Side-chain substitutions in a minibinder against a bacterial zinc-ribbon protein

The site on this bacterial zinc-ribbon 15 domain-containing protein posed a mixed chemical problem. Its strands and loops presented aromatic and aliphatic side chains alongside charged groups and exposed backbone, so a partner had to cover nonpolar surface without stranding polar atoms. All structures and outcomes were computed, not measured, and every effect on binding is a prediction.

Target sequence: MILFWGSKGYQKDLGHTQTAIECGHCNNVDSWEIVEIGRKFTLYWIPLFPYGKSYFVSCPICHYGKEIEKSEVESYLNY

Starting binder sequence: SNPQMPFKELIKKNQKKQDKLDKILSDITKAVAVLADTGSKDAVDDANKKIQALEDAAEESGNNAEDLKAIAKKFKKLVKAIVDAHS

Predicted complex (target, then binder):
């Protein structure tokens, strides 16, 4: 049996923060971008599905940001 | 919370974490390939040990635990199918 596996990175736009955030780098106040970054695992006969997911928020002006927890994503989107 | 940094530096740090997971996945696929070729008890034990490493990583991953456990489960089913085929 020959096993082939693959890993392909992806970036998914989850939206923007509900509340504007003051950027510590550029001092602009704006709604920040929320993104999910992960990889999709493929094995010859196993369906593609994501793994290694991480979540980030970033300033849309200077592109400085930070990593956040998955549980914080819902909070940023709604409050 | 974490201090702010350029988004591309966040990507680089995240890529290193994901490369560690990819190494675990690669080691499993190699062990399963050896098992598929040999059918030996030692190959079964090695494949299961490698799959355990993925389960251990899943326990540490938080957000990724369910996804990594799902991958581990599929590898366990594959190991069983290969063993059955060698009967």
């Amino acid at each position: 049996m020959i096993l082939f596996w693959g890993s392909k990175g992806y970036q998914k736009d989850l939206g923007h923060t509900q509340t504007a955030i003051e950027c510590g780098h550029c001092n602009n106040v704006d709604s920040w971008e929320i993104v999910e970054i992960g990889r999709k695992f493929t094995l010859y006969w196993i369906p593609l599905f994501p793994y290694g997911k991480s979540y980030f928020v970033s300033c849309p002006i200077c592109h400085y940001g930070k990593e956040i927890e998955k549980s914080e994503v819902e909070s940023y989107l709604n409050y | 919370s974490n201090p702010q940094m350029p988004f591309k530096e966040l990507i680089k740090k995240n890529q290193k974490k994901q490369d560690k997971l990819d190494k675990i996945l690669s080691d499993i696929t190699k062990a399963v390939a050896v098992l598929a070729d040999t059918g030996s008890k030692d190959a079964v034990d090695d494949a299961n040990k490698k799959i355990q490493a993925l389960e251990d990583a899943a326990e540490e991953s938080g957000n990724n635990a369910e996804d990594l456990k799902a991958i581990a489960k599929k590898f366990k089913k594959l190991v069983k199918a290969i063993v059955d085929a060698h009967s």

The 87-residue binder met the target through its first and third helices and its loops. Each step introduced substitutions into the current lead, initially the starting binder, and was compared with it.

Step 1 combined p.Leu68Ile, p.Lys74Tyr and p.Ile82Tyr in the third helix. Leu68 had rested on target Tyr51 and Lys74 on target Ile46 and Phe49, while Ile82 had no stable partner. The variant ranked about the same and was set aside. Tyr74 met target Leu43 and Phe49, and Tyr82 reached target Met1, but Ile68 only grazed Tyr51 and packing was lost elsewhere. Gains and losses may have cancelled.

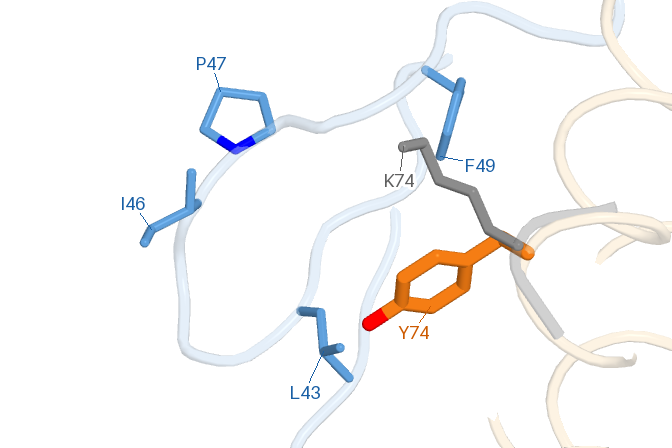
Substitution p.Lys74Tyr near target Leu43, Ile46 and Phe49, with the old side chain gray, the new one orange and target residues blue. Throughout, dashed lines are the polar contacts of just the one model drawn; the text follows the consensus of the predictions, so the two can differ.

Step 2 paired p.Phe7Met in the first helix with p.Ala65Arg in the third. Phe7 had lain against target Val35, Ile37 and Phe56, with a backbone hydrogen bond to target His63; Ala65 had no steady contact. This design ranked better and became the current lead. Met7 kept the backbone bond and packed against target Phe56 and Ser58, whereas Arg65 found no partner. Flexible methionine may have fitted this surface more easily, although neither substitution was tested alone.

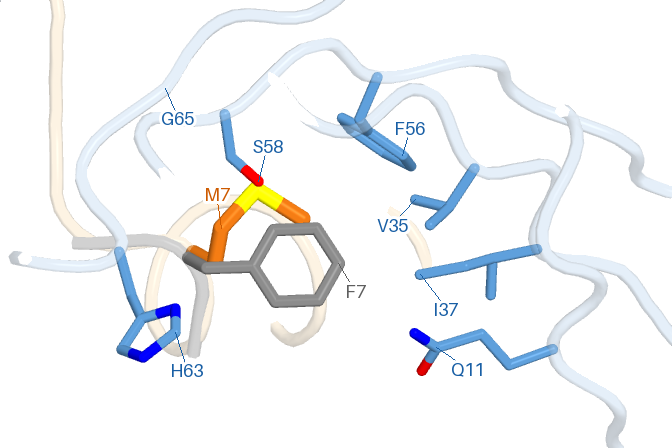
Substitution p.Phe7Met among target Val35, Ile37, Phe56, Ser58 and His63.

In step 3, p.Asp19Trp and p.Val32Leu altered the first helix, where Asp19 had formed a salt bridge with target Arg39 and Val32 had touched target Leu3. The pair ranked worse and was dropped. Trp19 made no lasting contact, Leu32 scarcely reached Leu3, and binder Gln18 lost its hydrogen bonding to Arg39. Either the lost charge pair or the poorer packing could have been responsible.

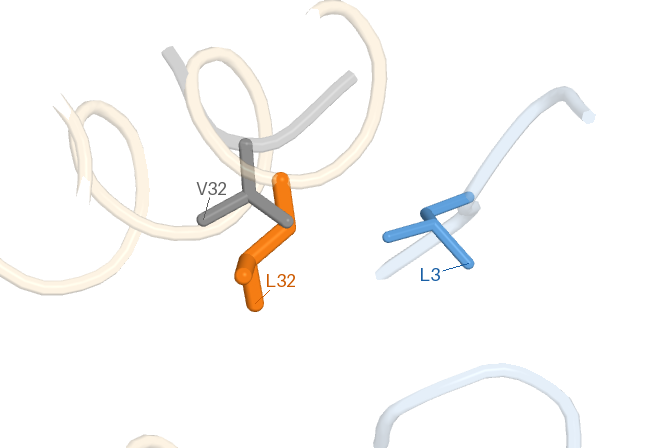
Substitution p.Val32Leu beside target Leu3.

Step 4 introduced p.Pro6Asp and p.Asn64Asp in loops. Pro6 had sat against target Tyr64, and Asn64 had hydrogen-bonded to the backbone of target Gly52 and Lys53. The ranking was essentially unchanged, and the current lead stayed. Asp6 still touched the tyrosine, while Asp64 kept the backbone bonds and leaned on target Tyr51. Largely preserved contacts probably explained the tie.

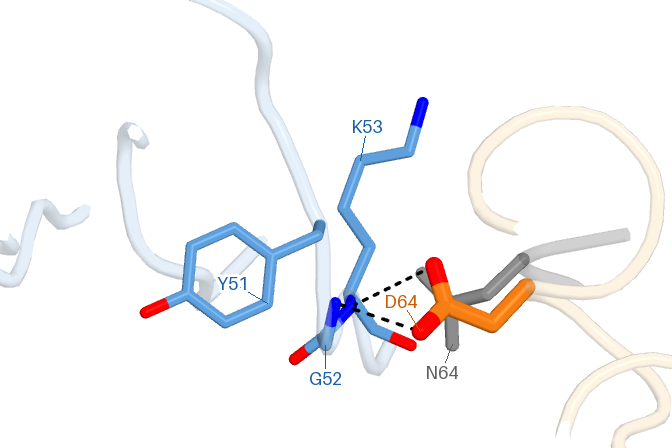
Substitution p.Asn64Asp beside target Tyr51, Gly52 and Lys53.

Step 5 tried p.Asn64Asp again, with p.Ala33Asn in the first helix and p.Asp67Asn in the third. Asn64 had held the same backbone groups, Ala33 had brushed target Met1 and Leu3, and Asp67 had paired with target Lys53. The combination ranked better, and all three were carried forward. Asp64 behaved as before. Asn33 packed against target Ile2 and Leu3 and hydrogen-bonded to the Leu3 backbone, while Asn67 traded its salt bridge for contact with target Phe49 and a bond to the target Pro50 backbone. Amides suit exposed backbone beside nonpolar groups, a plausible benefit, but individual contributions were unresolved.

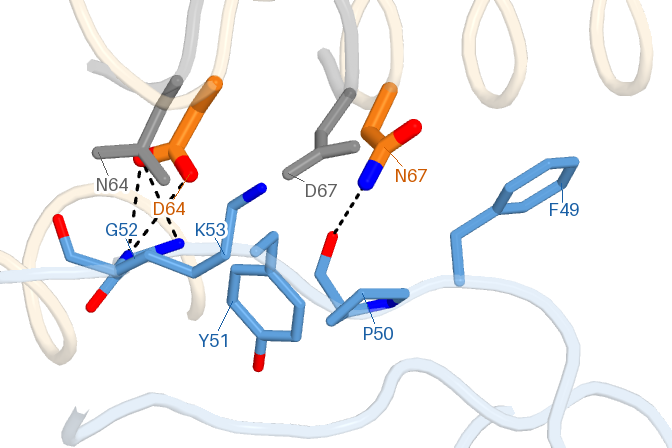
Substitutions p.Asn64Asp and p.Asp67Asn along target Phe49 to Lys53.

Step 6 tested p.Lys74Ile alone, at a third-helix position then touching target Leu48 and Phe49. It ranked better and became the current lead. Ile74 retained only Phe49, so added contacts did not explain the gain. A compact, uncharged side chain probably suited this nonpolar patch; the bulkier tyrosine had brought no net gain in step 1, albeit alongside other substitutions.

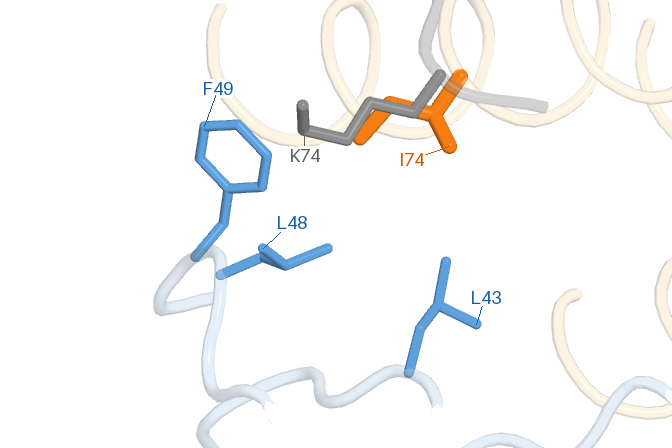
Substitution p.Lys74Ile near target Leu43, Leu48 and Phe49.

Step 7 made the single substitution p.Asp19Val, at the first-helix aspartate paired with target Arg39. The design ranked far worse and was discarded. Val19 had no steady partner, and binder Gln18 again lost its hydrogen bond to Arg39. As with tryptophan, a nonpolar side chain could not complement the arginine's charge, which likely weakened predicted binding.

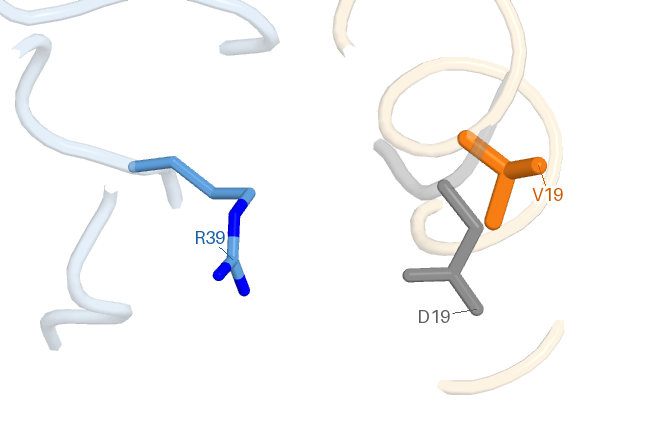
Substitution p.Asp19Val opposite target Arg39.

Step 8 applied p.Pro3Tyr and p.Pro6Val to the amino-terminal loop. Pro3 had skimmed target Gly65 and Lys66, and Pro6 had rested on target Tyr64. Ranking worse, the variant was not kept. Val6 preserved its contact, but Tyr3 had none, and binder Asn2 and Gln4 lost hydrogen bonds to the target backbone. Proline restricts backbone motion, so replacing both may have loosened the loop, although Pro6 had been replaced without net cost in step 4.

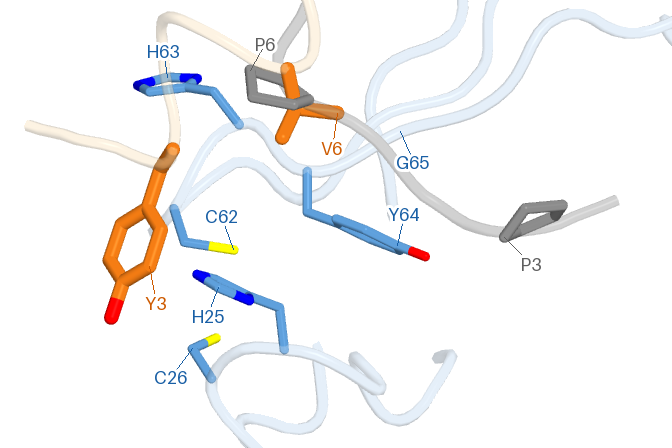
Substitutions p.Pro6Val and p.Pro3Tyr near target His25, His63, Tyr64 and Gly65.

Step 9 joined p.Val32Ala with p.Asp64Glu. Val32 had packed against target Leu3, and loop residue Asp64 had engaged target Tyr51, Gly52 and Lys53. The result ranked far worse, leaving the current lead in place. Glu64 reproduced the aspartate's contacts, but Ala32 lost Leu3, and neighboring binder Asn33 lost its backbone bond there. This pointed to the smaller residue at position 32, without excluding strain from the longer glutamate.

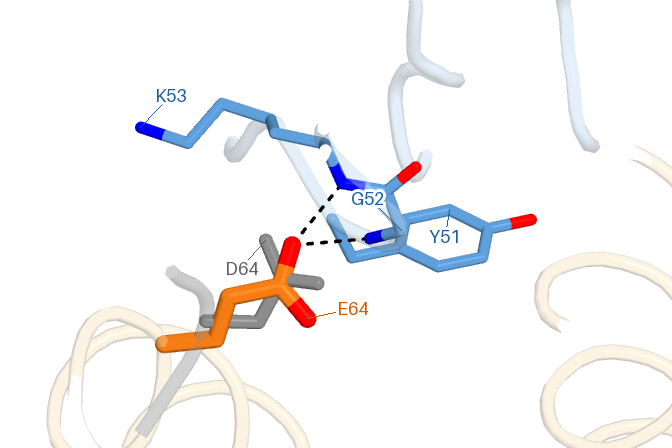
Substitution p.Asp64Glu against target Tyr51, Gly52 and Lys53.

Step 10 comprised p.Leu10Ala and p.Asp64Ala. Leu10, in the first helix, had covered target Phe56, Gly65 and Lys66, while Asp64 had bonded to the backbone of target Gly52 and Lys53. This variant ranked far worse and was abandoned. Ala10 reached only Phe56, and Ala64 made no hydrogen bonds and little contact. Both nonpolar coverage and polar anchoring were reduced, and either could have accounted for the decline.

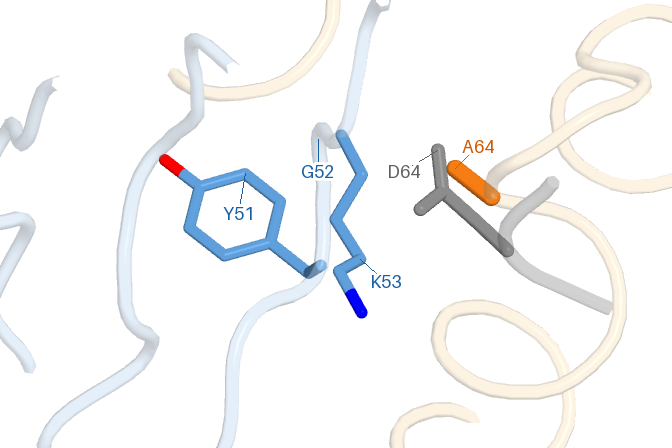
Substitution p.Asp64Ala near target Tyr51, Gly52 and Lys53.

In step 11, p.Gln4Trp accompanied p.Asp19Gln. Loop residue Gln4 had bonded to the target Gly24 backbone and touched target Trp32 and Tyr64; Asp19 had paired with target Arg39. The design ranked far worse and was dropped. Trp4 spread over more surface but lost the hydrogen bond, and Gln19 made no stable contact. Neutral glutamine apparently could not stand in for the carboxylate, though the tryptophan may have shared the cost.

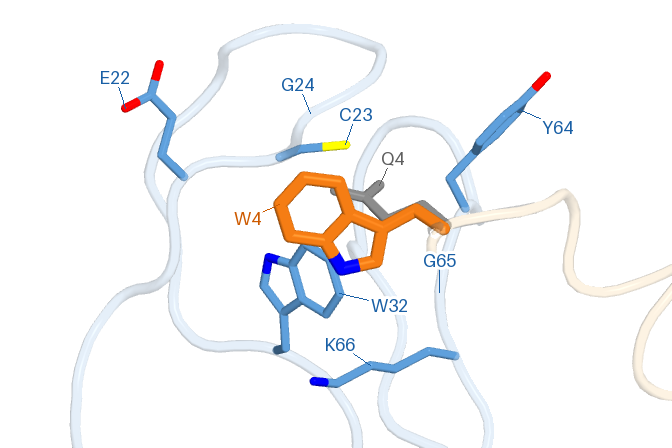
Substitution p.Gln4Trp among target Gly24, Trp32, Tyr64, Gly65 and Lys66.

Step 12 placed p.Leu68Trp and p.Ala70Gly in the third helix, where Leu68 had by then only grazed target Tyr51 and Ala70 had rested on target Phe49. The pair ranked far worse and was not retained. Trp68 packed against Tyr51, but Gly70 hardly touched Phe49, and binder Asn63 lost its hold on target Lys53 and Tyr55. The bulky ring may have displaced the adjoining loop, or glycine may have destabilized the helix.

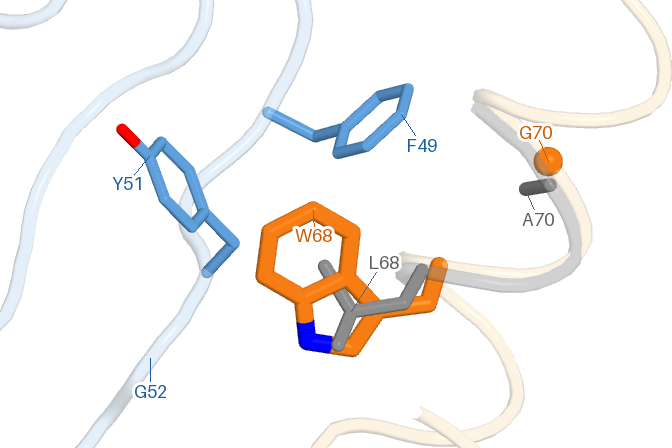
Substitutions p.Leu68Trp and p.Ala70Gly near target Phe49, Tyr51 and Gly52.

Step 13 combined p.Leu21Tyr in the first helix with p.Ile71Thr in the third. Leu21 had contacted target Tyr51, and Ile71 target Phe41 and Phe49. They ranked worse together, so the current lead stood. Tyr21 extended to target Gly52, whereas Thr71 kept only glancing contacts and binder Asp22 and Leu25 slipped off target Trp5. Small, polar threonine was plausibly a poor match for the phenylalanines, though its effect was not isolated.

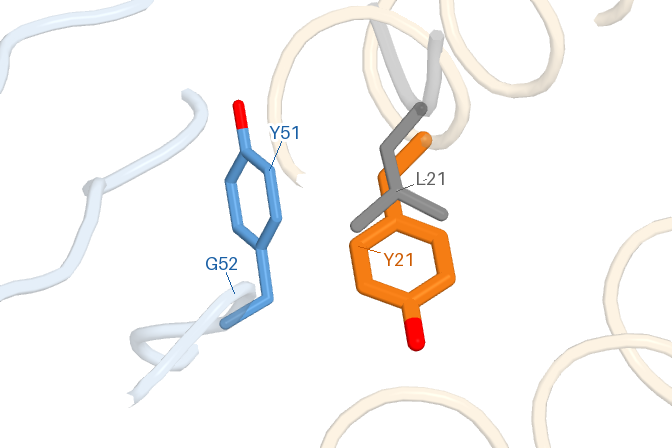
Substitution p.Leu21Tyr beside target Tyr51 and Gly52.

Step 14 brought p.Asn14Leu and p.Asp22Trp into the first helix. Asn14 had bonded to target Ser54 and touched target Phe56; Asp22 had paired with target Arg39, bonded to target Tyr51 and touched target Trp5. The variant ranked about level and was not adopted. Leu14 packed against target Ile37, Ser54 and Phe56, and Trp22 against target Trp5, Gly6, Ser7 and Phe41. Binder Asp19 also lost its salt bridge, suggesting that broader packing could offset the loss of charge pairing with Arg39.

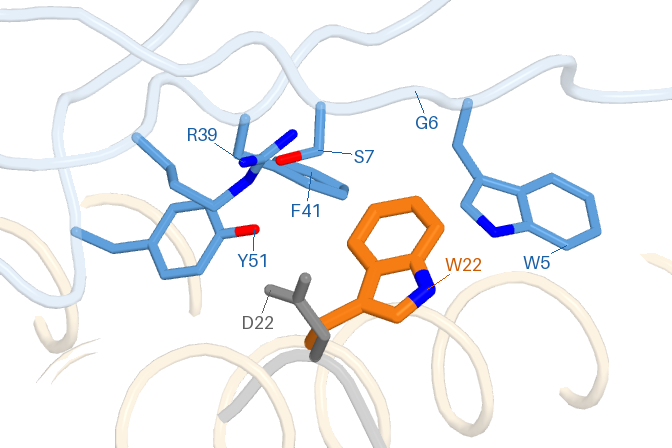
Substitution p.Asp22Trp among target Trp5, Ser7, Arg39, Phe41 and Tyr51.

Step 15 examined p.Asn63Asp alone. This loop asparagine had bonded to the target Lys53 backbone and touched target Tyr55. No clear change in rank followed, and the asparagine stayed. Asp63 formed salt bridges with target Lys53 and Lys70 and a hydrogen bond to Tyr55, but the backbone bond disappeared and binder Ile74 left target Phe49. The new charge pairs may merely have repaid those losses and the cost of shedding water.

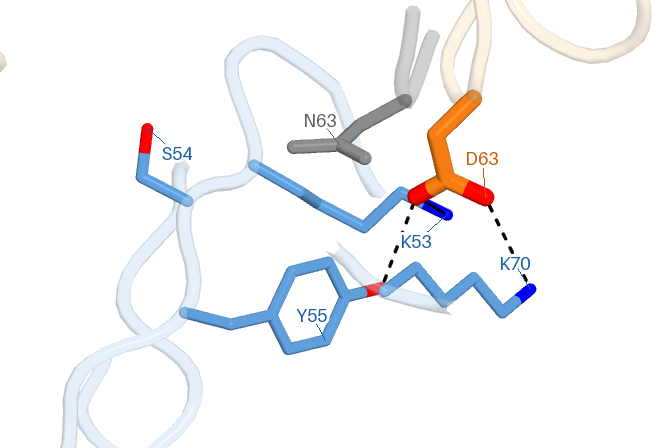
Substitution p.Asn63Asp near target Lys53, Tyr55 and Lys70.

Step 16 introduced p.Ile11Lys and p.Ser26Asp in the first helix, where Ile11 had touched target Ile37 and Ser26 target Trp5. The pair ranked better and became the current lead. Both kept their packing, while Lys11 added a hydrogen bond to target Gln11 and Asp26 one to Trp5, whose indole NH suits a carboxylate. Adding polar bonds without surrendering packing probably helped, although the credit could not be divided.

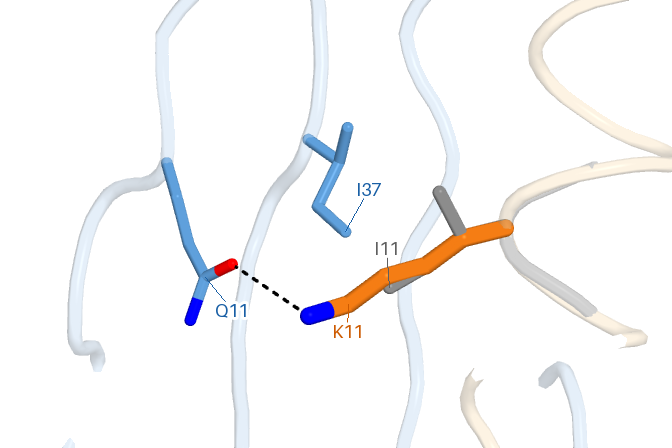
Substitution p.Ile11Lys beside target Gln11 and Ile37.

Step 17 paired p.Gln15Lys with p.Asp22Glu in the same helix. Gln15 had lain at the fringe of target Arg39, and Asp22 had engaged that arginine and target Trp5 and Tyr51. This design ranked worse and was set aside. Glu22 preserved those interactions and bonded to target Ser7, but Lys15 brought a positive charge close to Arg39. Repulsion was the likelier cause, though it was not tested separately.

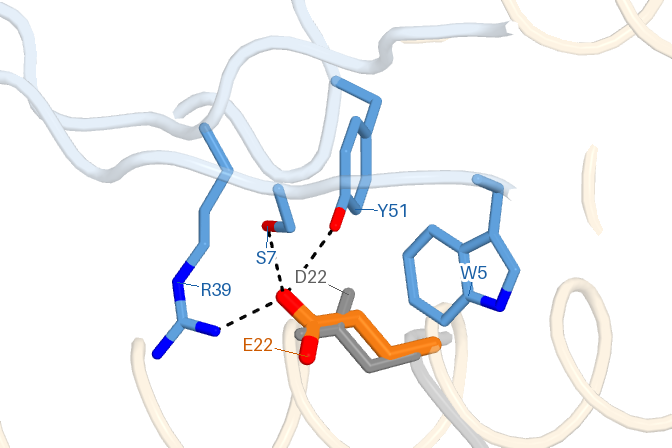
Substitution p.Asp22Glu among target Trp5, Ser7, Arg39 and Tyr51.

The best design overall came from step 16 and carried p.Phe7Met, p.Ile11Lys, p.Ser26Asp, p.Ala33Asn, p.Asn64Asp, p.Ala65Arg, p.Asp67Asn and p.Lys74Ile. It ranked far better than the starting binder, with a confidently predicted interface.

Final binder sequence: SNPQMPMKELKKKNQKKQDKLDKILDDITKAVNVLADTGSKDAVDDANKKIQALEDAAEESGNDRENLKAIAKIFKKLVKAIVDAHS

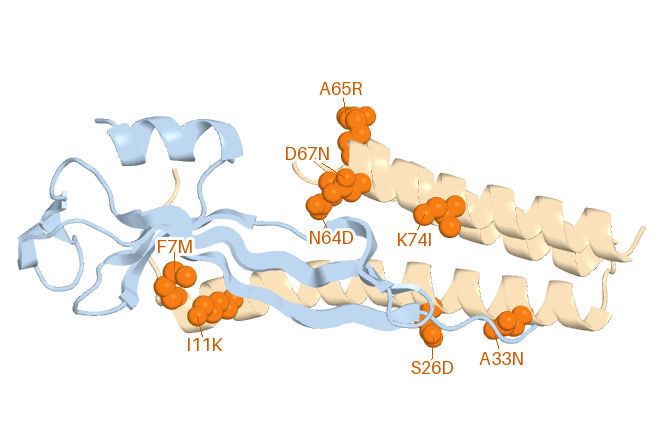
The final complex, with the target pale blue, the binder pale orange and side chains that differ from the start as orange spheres.

The predictions favored an acidic face toward target Arg39, supplied by binder Asp19 and Asp22, and moderately sized nonpolar side chains against the hydrophobic patches. These were binder Met7 and Leu10 at target Phe56, binder Leu21 and Leu25 at target Tyr51, binder Val32 at target Leu3, and binder Ile71 and Ile74 at target Phe49. They also favored hydrogen bonds to exposed target backbone from binder Gln4, Asn33, Asp64 and Asn67, and polar groups that retained packing at binder positions 11 and 26. Only the preferences at positions 19 and 74 rested on single substitutions; the others were inferred from combinations and modelled contacts.

The predictions disfavored removing the acid at binder position 19 and, less certainly, placing a positive charge near target Arg39, shrinking binder residues 10, 32, 64, 70 or 71, or replacing both amino-terminal prolines. Extra aromatic bulk or additional salt bridges brought no predicted gain where existing contacts were lost in exchange.